Researcher: The binder covers a surface of helices and loops, where nonpolar side chains lie among charged ones. It belongs to a lysozyme inhibitor LprI-like N-terminal domain-containing protein.

The target sequence is: MKTAILTAAMVLAMPAFAFSQDKCYDDAKDQAALNECADAAFKKSDMKLNELYKQIEARLNDDADAKKLLIQAQRDWVKFRDAECSFQTAEAAGGSMMPMLVAQCMDSLAQARVKDFEGYLNCEEGDMSCPVPAAN

The starting 83-residue minibinder is: QHPLLRRILELIRFFLDRWEERGAPSEAMLRDMAEELDFFEALLARKAPSMSEEELRRFEEEFEEVRRRFEAARERARRARRQ

Computed backbone of the complex, before any changes:
């Protein structure tokens, strides 16, 4: 279990399979083009995350304390994302693929955060652990 | 084990597969691949002390395979330019 968890958490294994299933990567002719594909994927997930953040923020307009907590949580998450991806890709420093690996790491973390935010926006009625009120 | 070394090999194979399927790479593509092979070789050397003999032998075999494929692609590109 612990070994499997570490293996499953390794972002590098997942990006390898993404090569074979994504048209942008399939059409890439050099490493610079792969870097651009990864950057575009991250920008897409980051844009989605920002859209969800604005929706959650809007639901918290009447609760300044909760909004303050949201703001701080997201700031800390961005710092974590940057630090984690720097850690995961440190050995690639100086390699032409490093921008791709960093972007893929950030994209994976952003997609996981998008899932969290989608959950917050779609809590079941009566869920006492939901941090976001239902839409009116 | 050693997911960065695996990832680099996958990238190298990805481009080699495409060059073999779609025709000769450009000079810029050849230079980029040579740099990737050099980077892999340096990284493998740095990681070798932490590897079992079997792991190291396997990576060395895979590296020699991709190096041979690269040299073949480079030679095909040279012949294509001469027409």
């Amino acid at each position: 279990m612990k070994t499997a968890i570490l293996t499953a958490a390794m972002v590098l294994a997942m990006p390898a399979f993404a090569f074979s299933q994504d048209k942008c990567y399939d059409d890439a002719k050099d490493q610079a083009a792969l870097n651009e594909c990864a950057d575009a994927a991250f920008k897409k997930s980051d844009m989605k995350l920002n859209e969800l953040y604005k929706q959650i923020e809007a639901r918290l307009n009447d609760d300044a304390d909760a909004k303050k907590l949201l703001i701080q949580a997201q700031r800390d998450w961005v710092k974590f994302r940057d630090a984690e991806c720097s850690f995961q890709t440190a050995e690639a420093a100086g390699g032409s693929m490093m921008p791709m690996l960093v972007a893929q790491c950030m994209d994976s973390l952003a997609q996981a955060r998008v899932k969290d935010f989608e959950g917050y926006l779609n809590c079941e009625e009566g869920d006492m652990s939901c941090p976001v009120p239902a839409a009116n | 084990q050693h997911p960065l070394l695996r990832r680099i090999l996958e990238l190298i194979r990805f481009f080699l597969d495409r060059w073999e399927e779609r025709g000769a790479p450009s000079e810029a593509m050849l230079r980029d691949m040579a740099e990737e092979l050099d980077f892999f070789e340096a990284l493998l050397a740095r990681k070798a002390p932490s590897m079992s003999e079997e792991e190291l032998r396997r990576f060395e075999e895979e590296f020699e395979e991709v190096r041979r494929r690269f040299e073949a692609a480079r030679e095909r590109a040279r012949r294509a330019r001469r027409q």

Modeller: All structures and binding effects here are computed, not measured. Initially, the binder's first helix runs from target Glu91 past Met97 to the loop around Lys29, while its second helix reaches the target's Gly94 and Gly95.

Researcher: I'm considering ordering the binder mutant Phe39Ile+Leu56Arg. Does it bind better or worse than the start?

Modeller: Worse; predicted binding drops. Binder Phe39, in helix 2, lies against target Ala92, Gly94 and Gly95, whereas binder Leu56, in helix 3, has no lasting contact. The mutant cannot be placed reliably, and neither mutation can be blamed alone.

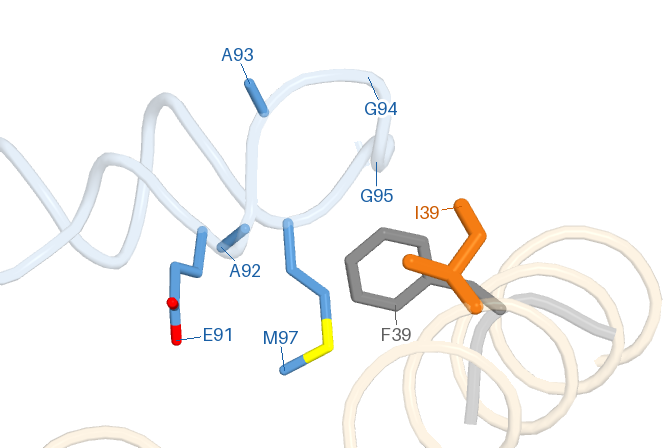
Phe39Ile near target Ala92, Gly94 and Gly95, with the old side chain gray, the new one orange and target residues blue. Only one of the repeated predictions is pictured each time, with dashes for its possible hydrogen bonds; the text follows the consensus of the predictions, so the two can differ.

Researcher: Would Phe39Tyr outcompete the starting design?

Modeller: No, it is predicted to lose. No dependable pose emerges, but the added hydroxyl may be awkward to accommodate where the ring meets the target's alanine and glycine stretch.

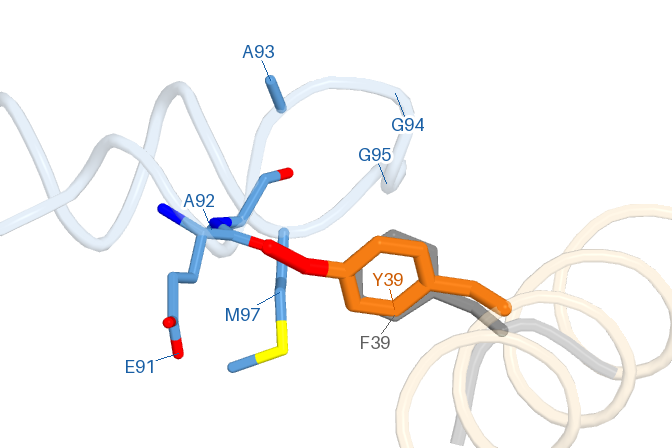
Phe39Tyr beside target Ala92, Gly94 and Gly95.

Researcher: Is Met29Gln a stronger binder than the start?

Modeller: Yes, stronger in the prediction, and it carries forward. In binder helix 2, methionine rests against target Lys29, while glutamine hydrogen-bonds to that residue's backbone. An amide plausibly suits this polar loop better.

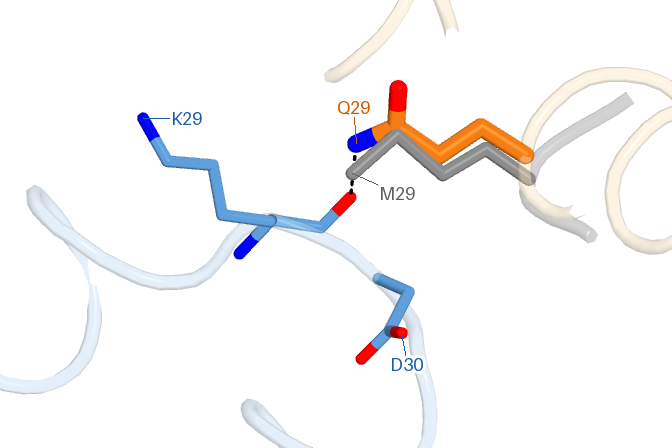
Met29Gln beside target Lys29 and Asp30.

Researcher: Does adding Phe15Ile raise, lower or preserve binding?

Modeller: It raises predicted binding and is kept. In helix 1, isoleucine retains contact with target Asp30, Gln31 and Leu34 but gives up Lys29. Binder Phe14 now reaches target Tyr25, and binder Trp19 takes over from Gln29 in bonding to the target's Lys29 backbone. The smaller side chain may let its neighbours settle closer.

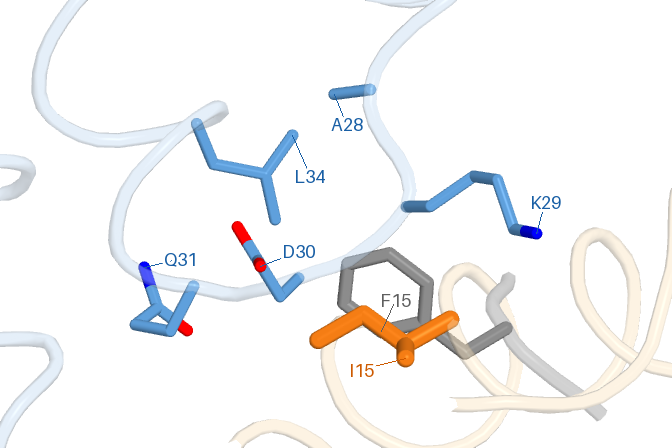
Phe15Ile among target Lys29, Asp30, Gln31 and Leu34.

Researcher: If the best design so far acquires Leu4Phe+Glu36Gly, which way does binding move?

Modeller: Sharply downward, the prediction says. Binder Leu4 ordinarily touches target Glu91 and Ala92, and binder Glu36 touches target Met97; the mutant has no trustworthy placement. Phenylalanine might crowd its site, or glycine might loosen helix 2, but their effects cannot be separated.

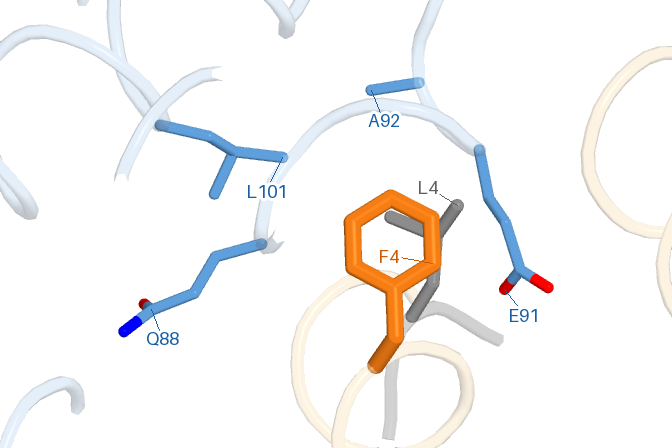
Leu4Phe near target Gln88, Glu91, Ala92 and Leu101.

Researcher: Does Arg22Asn reduce affinity?

Modeller: Yes, it greatly reduces predicted affinity. Arg22, in binder helix 1, hydrogen-bonds to the target's Asp26 backbone and forms a salt bridge with its Asp27. Asparagine only grazes target Lys29, and binder Trp19 and Gly23 lose interactions with that lysine. Arginine's reach and charge probably both matter.

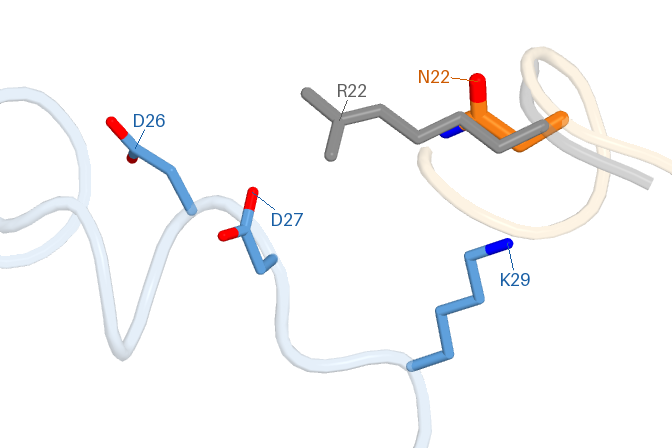
Arg22Asn near target Asp26, Asp27 and Lys29.

Researcher: Would Gln29Tyr+Phe39Tyr outcompete the best design so far?

Modeller: No, it is expected to lose badly. Binder position 29 trades a hydrogen bond to target Asp30 for packing against Lys29, Asp30 and Leu34. Binder Tyr39 bonds to the target backbone at Glu91 and Ala93 but leaves Gly94 and Met97. The binder shifts, taking its Ile8 off target Met97, so the new bonds may come at the expense of fit.

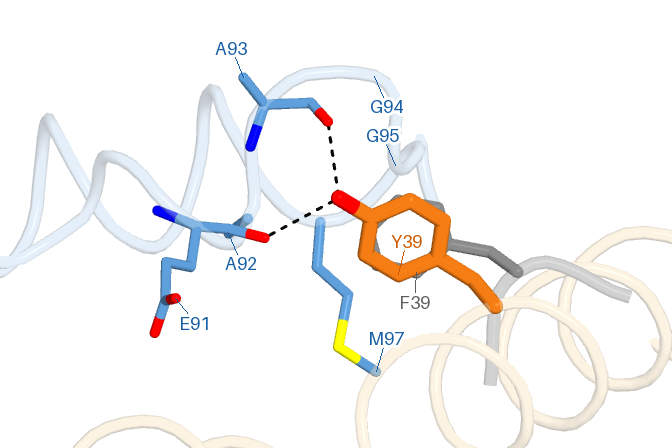
Phe39Tyr beside target Glu91, Ala93 and Met97.

Researcher: Is Met33Val+Glu75Arg stronger than the best design so far?

Modeller: Yes, it is modelled as stronger, and both mutations carry forward. Neither position, in helices 2 and 3 respectively, holds a target contact before or after. Binder Ile15 and the Ala24 backbone gain contact with target Lys29, while other interactions go, including binder Gln29's bond to target Asp30. The benefit looks indirect and cannot be assigned to either mutation.

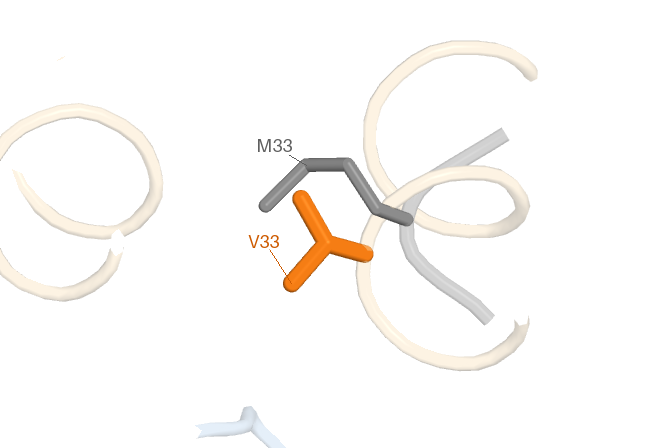
Met33Val, with no target residue close enough to draw.

Researcher: Does Asp32His+Phe39Tyr raise, lower or preserve binding?

Modeller: It lowers computed binding greatly. Binder Asp32, in helix 2, sits near the like charge of target Asp30, but also hydrogen-bonds to the target's Gln31 and Ala32 backbone. The mutant's pose is uncertain. Losing those bonds could hurt, though Phe39Tyr is already unfavorable alone in the starting design.

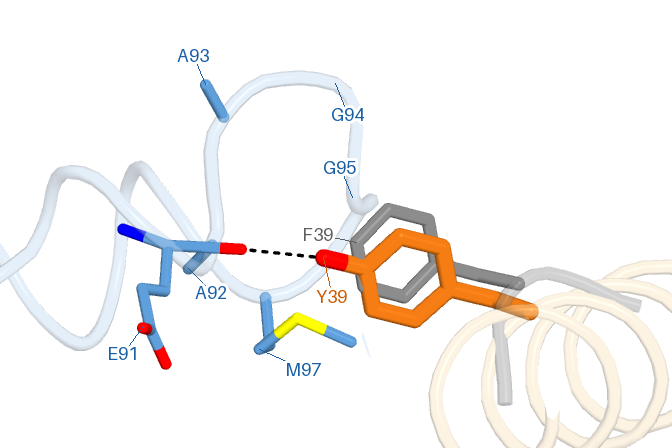
Phe39Tyr near target Ala92, Gly94, Gly95 and Met97.

Researcher: Suppose the best design so far acquires Arg18His. Where does binding go?

Modeller: Far downward, by prediction. Arg18, in binder helix 1, only brushes target Asp26, Ala28 and Lys29, and the mutant finds no convincing pose. Such light contacts don't explain so large a loss.

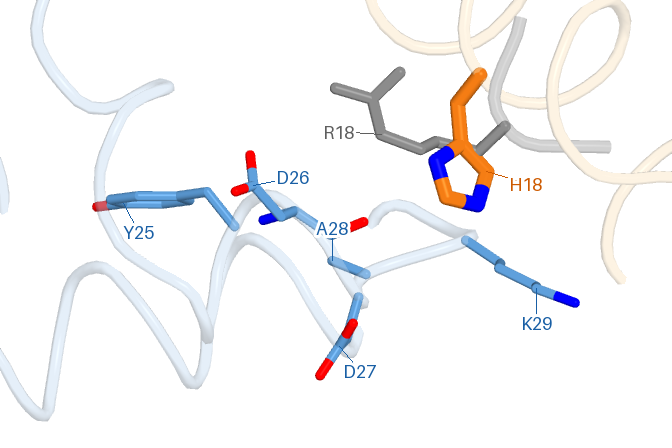
Arg18His near target Asp26, Ala28 and Lys29.

Researcher: Does Gly23Met reduce affinity?

Modeller: Yes, modelled affinity falls steeply. This binder loop glycine hydrogen-bonds through its backbone to target Lys29. Methionine leans on the lysine instead, while binder Ile15 and Trp19 lose their packing there and Phe14 leaves target Tyr25. Glycine may permit a turn that a larger residue disturbs.

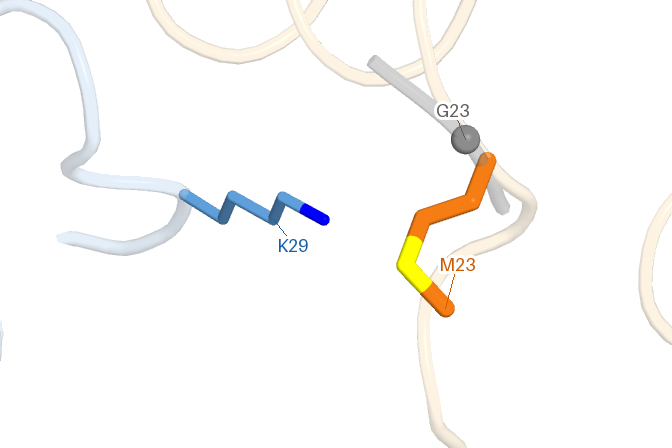
Gly23Met beside target Lys29.

Researcher: If I order Ile15Trp+Phe39Met, should I expect better or worse binding?

Modeller: Much worse, as predicted. Binder Trp15 touches the same target residues as isoleucine, while Met39 keeps target Ala92 and Met97 but loses Gly94 and Gly95. Binder Trp19 also releases target Lys29, and binder Arg22 loses its salt bridge. Added bulk at 15, the missing ring at 39, or both could be responsible.

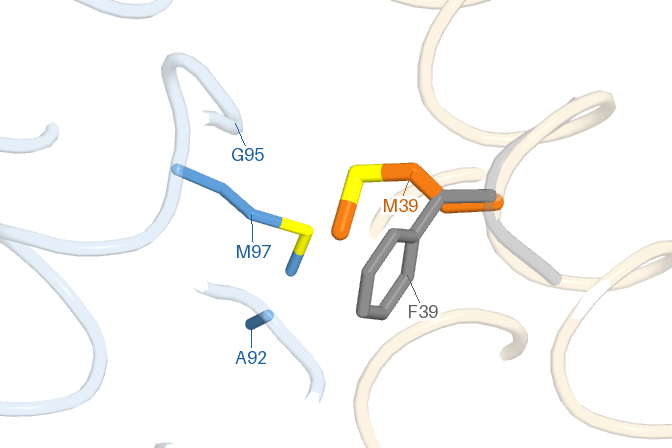
Phe39Met near target Ala92, Gly95 and Met97, with the old binder laid onto the new pose.

Researcher: Would Lys47Tyr outcompete the best design so far?

Modeller: No, it is predicted to lose by a wide margin. Lys47, in binder helix 2, forms a salt bridge with target Glu91. Tyrosine still touches that glutamate and hydrogen-bonds to it, which suggests that a neutral partner cannot replace the positive charge.

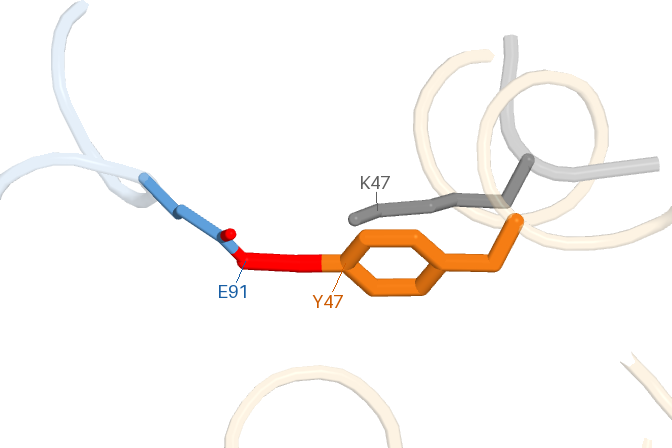
Lys47Tyr beside target Glu91.

Researcher: Is Glu10Trp a stronger binder?

Modeller: No, it is computed to be weaker. Neither side chain at this helix 1 position consistently meets the target, so the contacts leave the drop unexplained.

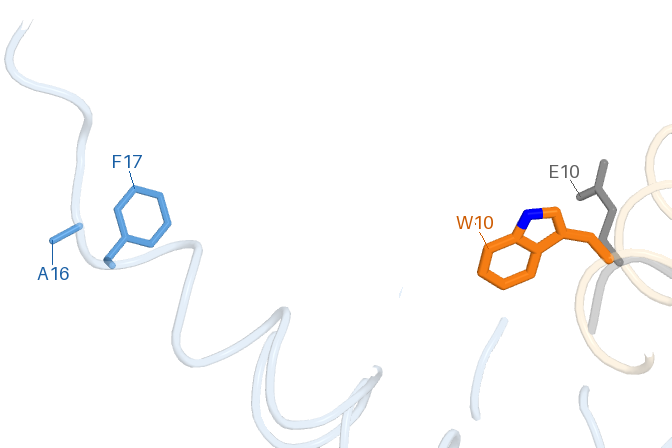
Glu10Trp near target Ala16 and Phe17.

Researcher: Does Asp32Thr raise, lower or preserve binding?

Modeller: It lowers predicted binding severely. Threonine removes the like-charge pairing with target Asp30 and still touches Gln31, but loses the bonds to the target's Gln31 and Ala32 backbone. The binder moves, pulling its Leu11 off target Met97 and its Phe14 off target Leu34. Aspartate's hydrogen bonds seem to outweigh any repulsion.

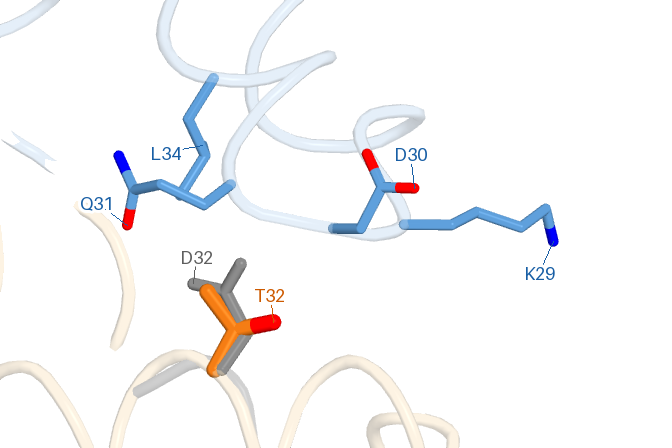
Asp32Thr near target Asp30, Gln31 and Leu34, with the old binder laid onto the new pose.

Researcher: Which direction would binding move with Arg46Met?

Modeller: Steeply downward in the prediction. Arg46, in binder helix 2, just skims target Glu91, and methionine makes no persistent contact. Longer-range attraction might matter, but the contacts alone don't account for the size of the loss.

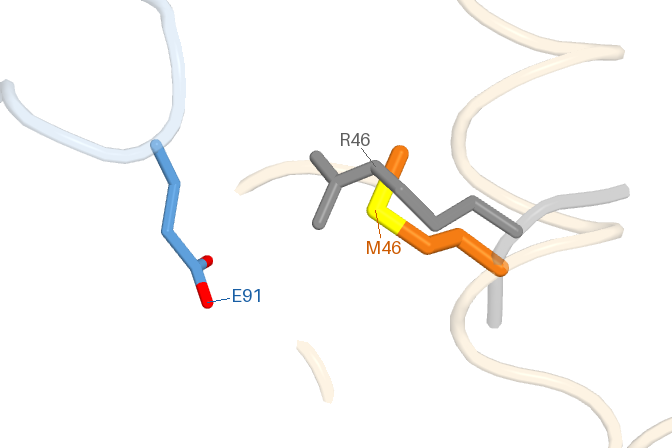
Arg46Met near target Glu91.

Researcher: Which design comes out best overall?

Modeller: The one carrying Phe15Ile+Met29Gln+Met33Val+Glu75Arg. It is predicted to bind far better than the start, and its interface is modelled with confidence.

Its sequence is: QHPLLRRILELIRFILDRWEERGAPSEAQLRDVAEELDFFEALLARKAPSMSEEELRRFEEEFEEVRRRFEAARRRARRARRQ

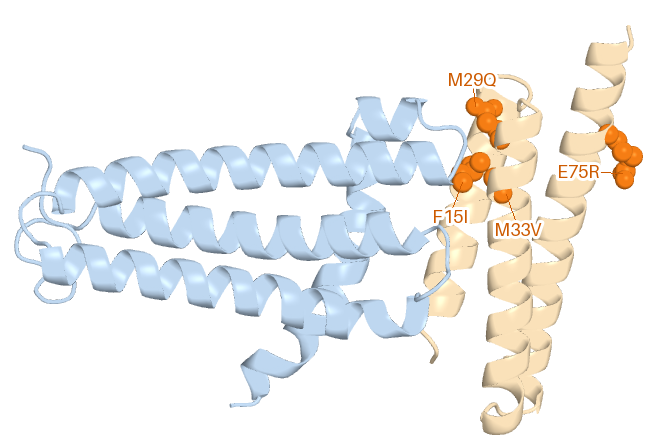
The final complex, with the target pale blue, the binder pale orange and side chains that differ from the start as orange spheres.

Researcher: What does this target want from a binder?

Modeller: The predictions favor a nonpolar centre with polar anchors on either side. Binder Ile8 and Leu11 cover target Met97, and binder Phe14 covers target Phe19, Tyr25 and Leu34, though no alternatives are examined there. Binder position 39 favors phenylalanine over tyrosine against the target's glycines, 15 favors isoleucine over phenylalanine, and 29 favors glutamine over methionine. Val33 and Arg75 are supported only as a pair.

The favored binder anchors are positive Arg22 facing target Asp27, positive Lys47 facing target Glu91, Asp32 bonding to the target backbone, and Trp19 and the Gly23 loop holding target Lys29. The predictions also favor keeping binder Glu10, Arg18 and Arg46, despite little or no contact. They argue against neutralizing the salt bridges, adding bulk at the loop glycine, or removing a like charge at the cost of its hydrogen bonds.